Nanobody mutations against a clostridial acyltransferase

How does a binder hold a surface crowded with lysines? Each has a positive tip on a flexible hydrocarbon stem, and at this site on 1-acyl-sn-glycerol-3-phosphate acyltransferase from Clostridia, they lie among nonpolar and acidic residues. Nothing here is measured in a laboratory: structures and outcomes alike are computed.

Target sequence: MFYYFAKVIVRAIVKVIFRIKVKGLENIPKKGPVIICPNHISLLDPPVVGALLNRRIYFMAKEELFRNPFLKLLLGTGLGAFPVKRGTADLSAIKTALNHLKKGRAVGIFPEGTRSKTGKLQRAEPGVAMLAIKSKAPVVPVGIKGRYGLFSRVIINIGKPMTFEKYYDSKLSSQQLAEIGEEIMKEIAKLI

Starting nanobody: QVQLQESGGGLVQPGGSLRLSCAASGFTFSDSIMYWVRQAPEKGLEWVSTIYNGGDYIYYKDSVKGRFTVSRDNAKNTLYLQMNSLKPEDAAQYYCAKDAYGEDDDSGQPNLFDYRGQGTQVTVSS

A model of the two together, with the target as the first chain:
């Protein structure tokens, strides 16, 4: 309930303030598990992507935001965000993401893990690859091009769903997880 | 303990059909993502299909799409694979598997599949 209300408000605000163009919405499966993987250039990326895409997206949020009991209730219960620890492998966050996918939900993960301070794409964190392989769910790369300035043009390019069939046959190594992450980042690079 | 027992294999001619079954016990079948995998001589283990715990979300390897149909009966703890239009390349030992994440992983690296049966042989003669 709160999510839908917030989405309508954020969509209206974003369309008034920015010159938004969204391409490729048809590439997002209309239902079923999907992993949405945008590049990360701003704190505004989750609300902008969430408001403009055609599915409710359960994004990871920094653990620090869940320290306040009021914010913990609002973000977790109201918005459906889930916490992630930075700088470590966070198996709890991966399990939570997988549980959302089992319920047929869209999960949002920024494969870079942090905002790009230079505007250039960074290496992918291994968690996105692990989630993609465990779930077998399609990964949809998303490119956010532009800058969130007043009346600035922001282009959101949605790529075709990816699967990693060649990796499903074996136990994954750290090298193979990195290869999957690089494939995702290469597709995002084509979209920015 | 977890037991997975496959049946229904056999010898068929190209273009024929087989229906595989997998009887599961020792875990909560209705909470598990289930898989069919296969192993041909001189090849590694190959993923064939995935079916989510509710049966609503299903994925197939591209080479079997349109020919194979996976299903599950959560009341009977049974997984099925209907294989139609069989080709010589489908000949393999077929195993059912469950998601191994977090329960039986001793190494700290994720295992993709937890398969424990002897499998069932599918042979396609030309």

Numbering runs sequentially along each chain, not by an antibody scheme. Initially, the binder's CDR2 tyrosines lie around target Pro33 and Pro138, its framework Trp47 meets target Lys136, Glu165 and Tyr168, and its CDR3 reaches target Ile94, Lys95 and Lys134. Each candidate mutates the binder and is compared with the template, the best design so far.

What does Ser107Asp in CDR3 do?

Prediction: Affinity is expected to stay about the same, so the template stands. Serine has no steady partner, and aspartate only grazes target Leu91, which cannot complement its charge. Binder Tyr101 loses its hydrogen bond to that leucine's backbone.

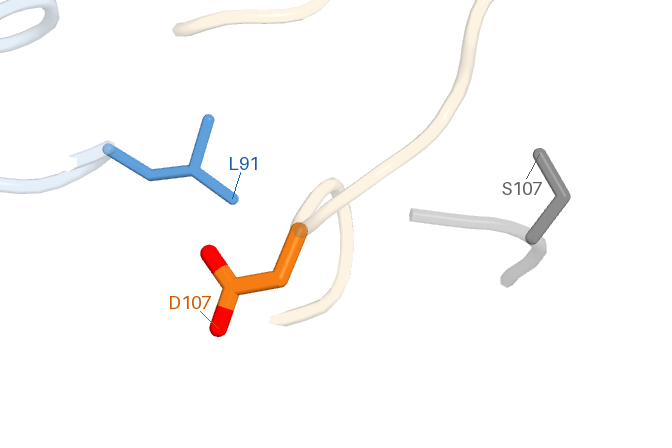
Ser107Asp near target Leu91, with the old binder laid onto the new pose, the old side chain gray, the new one orange and target residues blue. In every panel, a dashed line is a polar contact in that particular model; the text counts only contacts that most of the models share.

How does Ser32Glu in CDR1 fare?

Prediction: It is expected to enhance affinity and becomes the template. Serine makes no lasting contact, whereas glutamate just reaches target Lys102, suggesting a favorable charge attraction. Binder Tyr52 also gains contact with target Ser135, while binder Tyr101 loses its hydrogen bond to target Leu91.

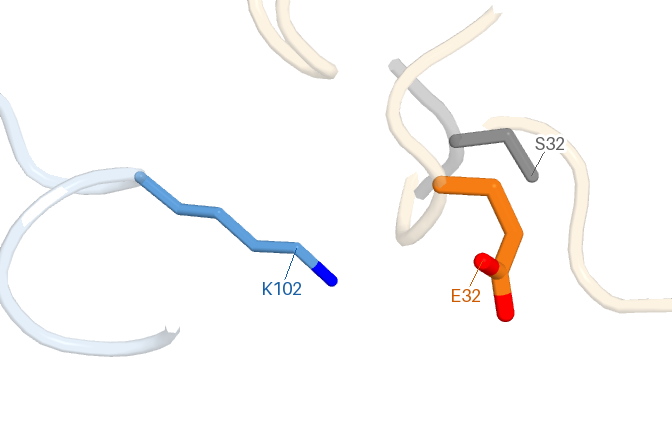
Ser32Glu beside target Lys102.

What follows from Phe113Glu in CDR3?

Prediction: A large reduction in affinity is expected. Phenylalanine rests against target Tyr168, and the mutant cannot be placed reliably. Glutamate probably sacrifices aromatic packing while bringing negative charge near target Asp169.

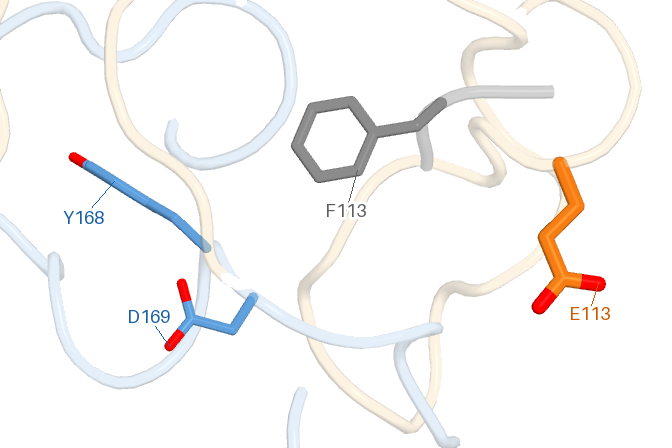
Phe113Glu laid onto the template's pose, with target Tyr168 and Asp169.

What is the effect of Tyr101Gln in CDR3?

Prediction: This mutation is expected to reduce affinity sharply. Tyrosine lies against target Ile94, Lys95, Leu98 and Lys134; with glutamine, no dependable complex emerges. A polar amide seems poorly suited to this patch of aliphatic side chains and lysine stems.

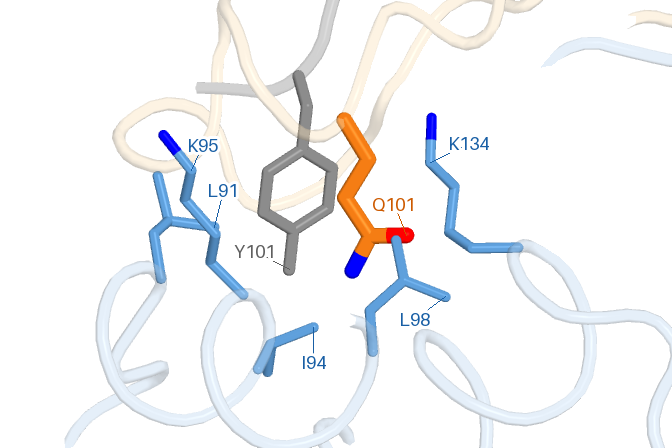
Tyr101Gln laid onto the template's pose, with target Ile94, Lys95, Leu98 and Lys134.

What happens with Tyr59Phe in CDR2?

Prediction: Affinity is expected to fall steeply. Tyrosine contacts target Lys136 and Pro138, and the mutant's placement is uncertain. Only a hydroxyl is removed, and it has no identified hydrogen bond to the target, so the contacts do not explain the loss.

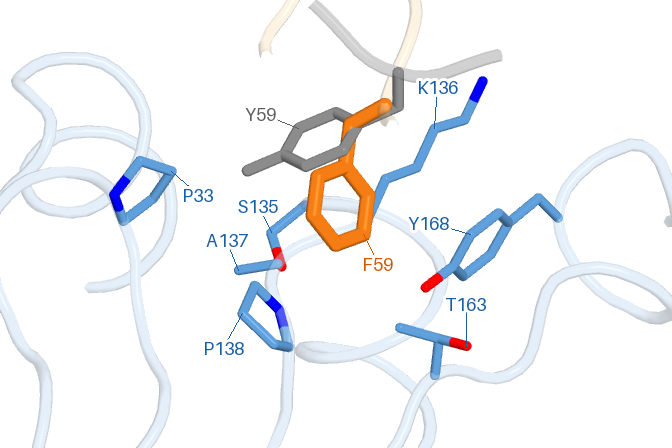
Tyr59Phe among target Pro33, Lys136, Pro138 and Tyr168.

How does Gln109Asn in CDR3 compare?

Prediction: It is expected to reduce affinity greatly. Glutamine only brushes target Leu172, Ser173 and Ser174, yet shortening it by one carbon leaves no convincing binding arrangement. Such light contacts offer little explanation.

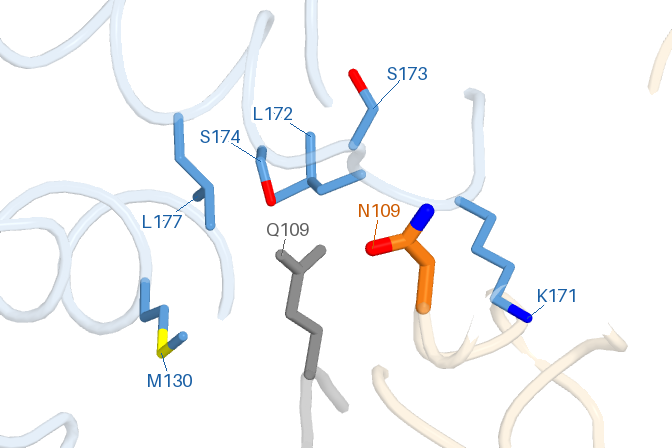
Gln109Asn laid onto the template's pose, near target Leu172, Ser173 and Ser174.

What does Tyr101Trp in CDR3 do?

Prediction: Expected affinity is essentially unchanged, and tyrosine stays. Tryptophan keeps contact with target Ile94 and Lys134 but trades target Lys95 and Leu98 for Leu91 and Met130. One set of nonpolar contacts apparently substitutes for another.

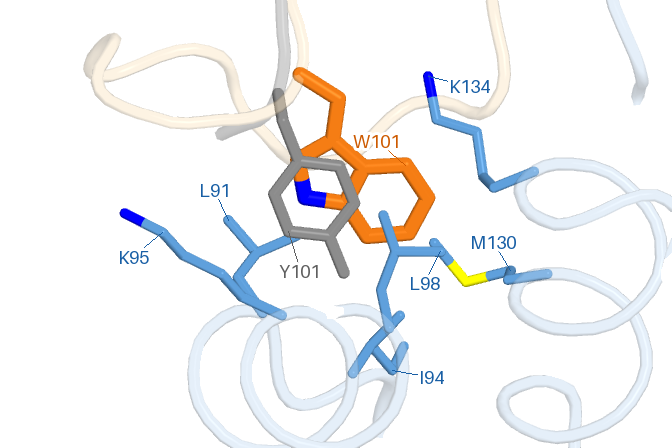
Tyr101Trp among target Leu91, Ile94, Lys95, Leu98, Met130 and Lys134.

How does Tyr57Leu in CDR2 fare?

Prediction: The mutation is expected to reduce affinity severely. Tyrosine covers target Gly32, Pro33 and Gly104, while the leucine candidate has no trustworthy fit. A flat ring plausibly suits this glycine and proline surface better than a branched side chain.

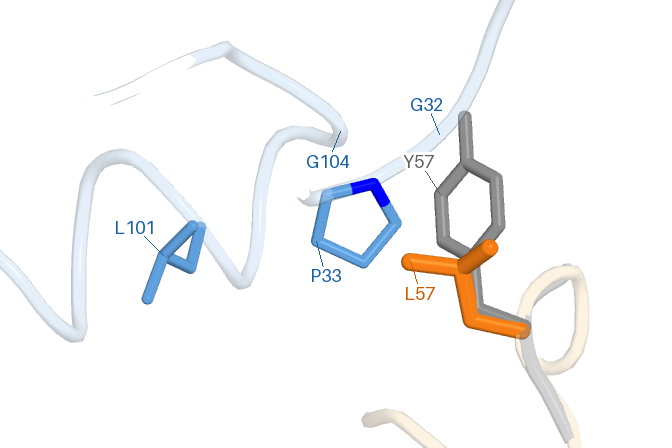
Tyr57Leu laid onto the template's pose, with target Gly32, Pro33 and Gly104.

What follows from Leu112His in CDR3?

Prediction: Much lower affinity is expected. Leucine sits against target Ile133 and Ser170, and histidine leaves the complex poorly defined. Its more polar, rigid ring may be a poor neighbor for the isoleucine.

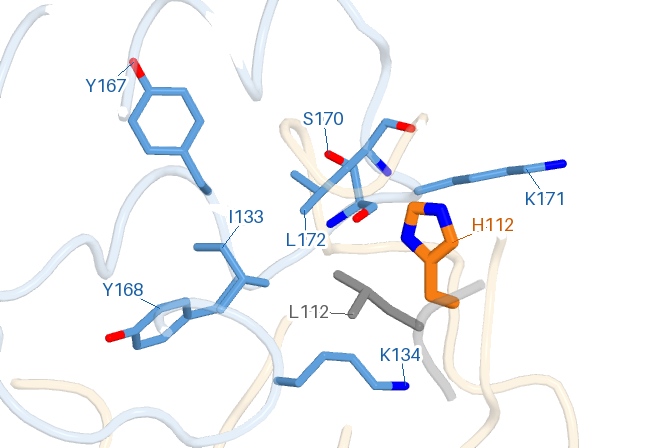
Leu112His laid onto the template's pose, near target Ile133, Tyr168, Ser170 and Leu172.

What happens with Glu32Asn + Asp106Ser, in CDR1 and CDR3?

Prediction: Together they are expected to reduce affinity greatly. In the template, binder Glu32 lightly touches target Lys102, and binder Asp106 forms a salt bridge with target Lys171. The double mutant cannot be positioned with confidence. Removing acids near lysines may be responsible, but neither mutation is tested alone.

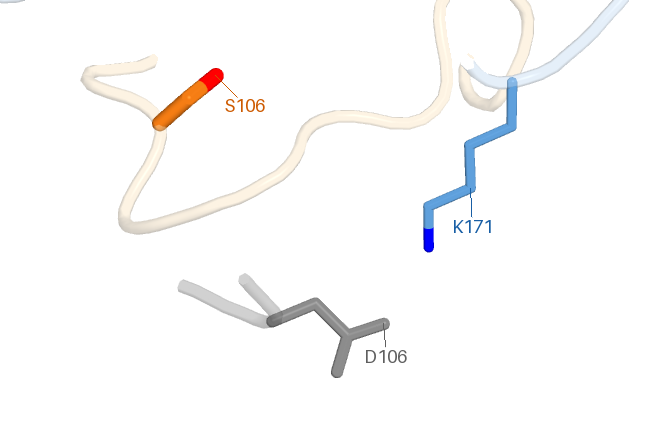
Asp106Ser laid onto the template's pose, beside target Lys171.

How does Asn53Pro + Tyr101Leu, in CDR2 and CDR3, compare?

Prediction: The pair is expected to enhance affinity, and both enter the template. Proline keeps asparagine's contact with target Lys102. Leucine retains target Lys95 and Lys134 but gives up tyrosine's contacts with target Ile94 and Leu98. Binder Leu112 exchanges target Ser170 for Lys134, and binder Asp99 loses its salt bridge to that lysine. Proline may stiffen CDR2 while leucine preserves nonpolar packing, but the contacts show no clear cause, and neither mutation can take the credit alone.

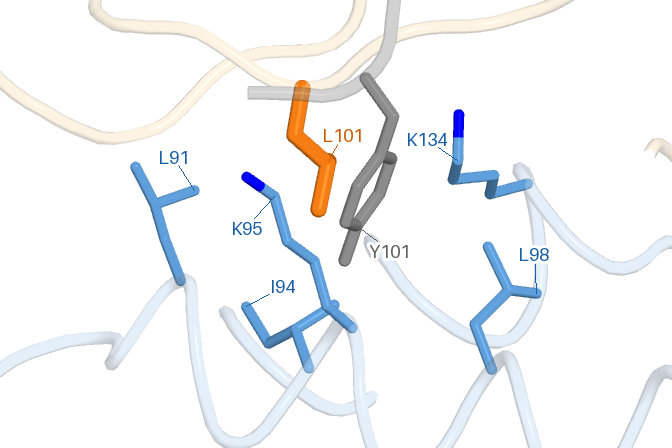
Tyr101Leu among target Leu91, Ile94, Lys95, Leu98 and Lys134.

What is the effect of Leu101Asp in CDR3?

Prediction: Affinity is expected to drop sharply. Leucine leans on target Lys95 and Lys134, whereas aspartate yields no reliable arrangement. Although both neighbors are positive, this position probably faces their hydrocarbon stems, where burying a charge is costly.

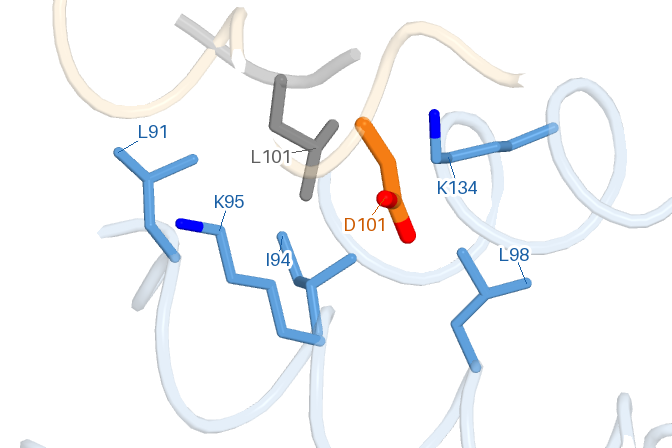
Leu101Asp laid onto the template's pose, with target Ile94, Lys95, Leu98 and Lys134.

What does Tyr52Ile in CDR2 do?

Prediction: It is expected to reduce affinity by a wide margin. Tyrosine fits against target Pro33, Leu101, Lys102 and Ser135 and hydrogen bonds to that serine's backbone. The mutant's binding geometry is uncertain, plausibly because isoleucine supplies neither the ring nor the hydroxyl.

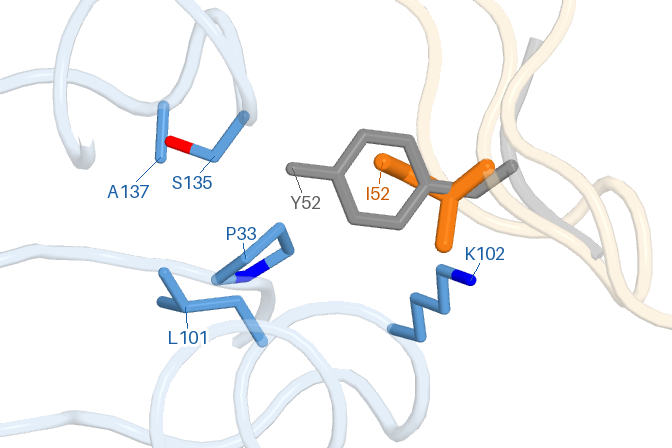
Tyr52Ile among target Pro33, Leu101, Lys102 and Ser135.

How does Tyr57Asn in CDR2 fare?

Prediction: Reduced affinity is expected. Asparagine keeps target Pro33 but loses target Gly32 and Gly104, suggesting that it covers too little surface. Binder Asp31 also loses a backbone hydrogen bond with target Lys102, although binder Leu101 gains contact with target Leu98.

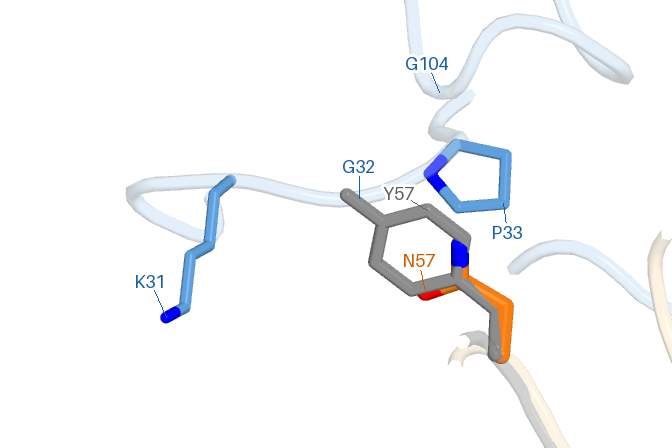
Tyr57Asn beside target Lys31, Gly32, Pro33 and Gly104.

What about Tyr57Ser at the same position?

Prediction: This candidate is also expected to reduce affinity. Of the ring's partners, serine retains only target Pro33. Contacts shift elsewhere: binder Tyr35 gains target Lys136, for example, while binder Asp31 loses its hydrogen bond with target Lys102. All three replacements at position 57 point to a need for the ring, though the contacts do not explain why leucine, on an earlier template, costs most.

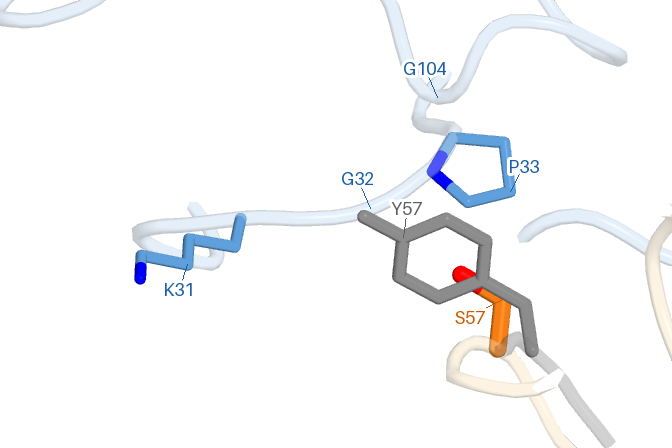
Tyr57Ser beside target Lys31, Gly32, Pro33 and Gly104.

What follows from Tyr52Glu in CDR2?

Prediction: A large loss of affinity is expected. The ring that meets target Pro33, Leu101, Lys102 and Ser135 is gone, and no credible complex is obtained. As with isoleucine, lost packing and the lost hydrogen bond are likely causes, and a nearby lysine apparently cannot compensate.

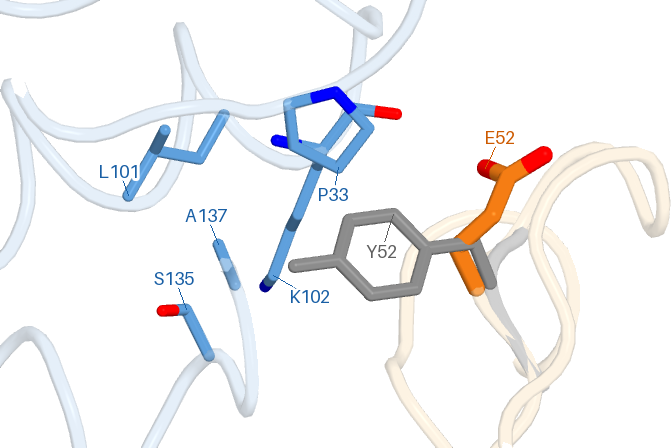
Tyr52Glu laid onto the template's pose, with target Pro33, Leu101, Lys102 and Ser135.

What happens with Gly108Asp in CDR3?

Prediction: Affinity is expected to hold level, so the template is retained. Glycine has no stable contact, and aspartate only skims target Lys171. Binder Asp99 regains its salt bridge with target Lys134, without evident benefit.

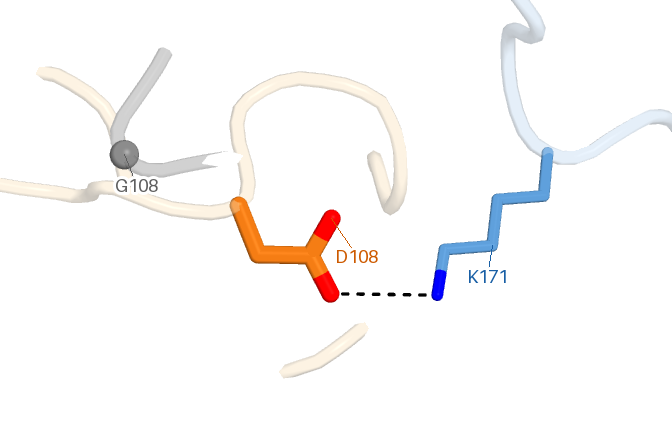
Gly108Asp near target Lys171, with the old binder laid onto the new pose.

What is the effect of Asp99Pro in CDR3?

Prediction: It is expected to enhance affinity and is carried forward. Aspartate rests against target Lys134, which proline hardly touches, but neighboring binder Ala100 gains a backbone hydrogen bond to that lysine. Binder Tyr35 and Tyr57 pick up target Lys136 and Lys31, respectively. Meanwhile, binder Glu46 and Trp47 release target Asp169, and binder Tyr52 loses packing against target Ser135. Proline may help indirectly by shaping the loop.

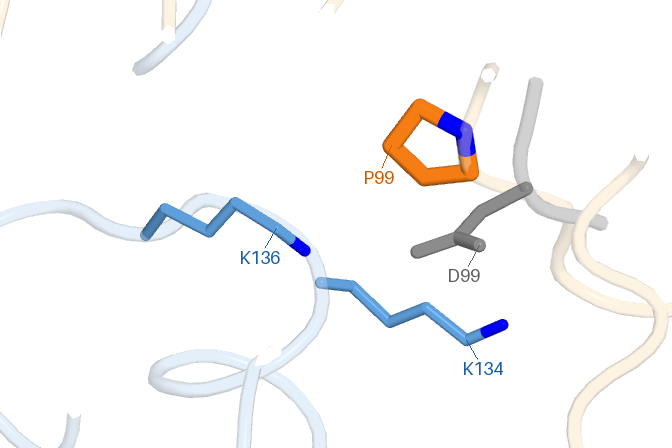
Asp99Pro near target Lys134 and Lys136.

The best design overall carries Ser32Glu + Asn53Pro + Asp99Pro + Tyr101Leu. Its interface is confidently modelled, and its predicted affinity is far above that of the starting nanobody.

Final sequence: QVQLQESGGGLVQPGGSLRLSCAASGFTFSDEIMYWVRQAPEKGLEWVSTIYPGGDYIYYKDSVKGRFTVSRDNAKNTLYLQMNSLKPEDAAQYYCAKPALGEDDDSGQPNLFDYRGQGTQVTVSS

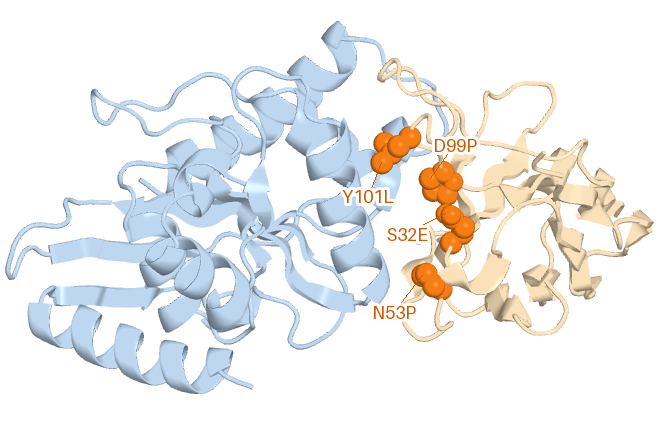
The whole final complex, with the target pale blue, the binder pale orange and side chains that differ from the start as orange spheres.

The predictions favor a binder built around three CDR2 tyrosines. Tyr52 lies against target Pro33, Leu101 and Lys102 and hydrogen bonds to the backbone of target Ser135. Binder Tyr57 covers the target's Lys31 to Pro33 loop, and binder Tyr59 meets target Pro138, where even phenylalanine is disfavored. In CDR3, position 101 favors a sizeable hydrophobic side chain against target Ile94, Lys95 and Lys134: leucine, tyrosine and tryptophan are accommodated, while glutamine and aspartate are not. Binder Gln109, Leu112 and Phe113 are best retained, on the evidence of one replacement each.

Around this core, the predictions favor acids that reach lysine tips, as binder Glu32 and Asp114 do in their final salt bridges with target Lys102 and Lys134. They also favor proline at binder position 99, and at 53 when paired with binder Leu101. They give no reward for extra acids at binder positions 107 and 108, and they argue against removing binder Glu32 and Asp106 together or replacing a packed hydrophobic side chain with an acid merely because a lysine is close.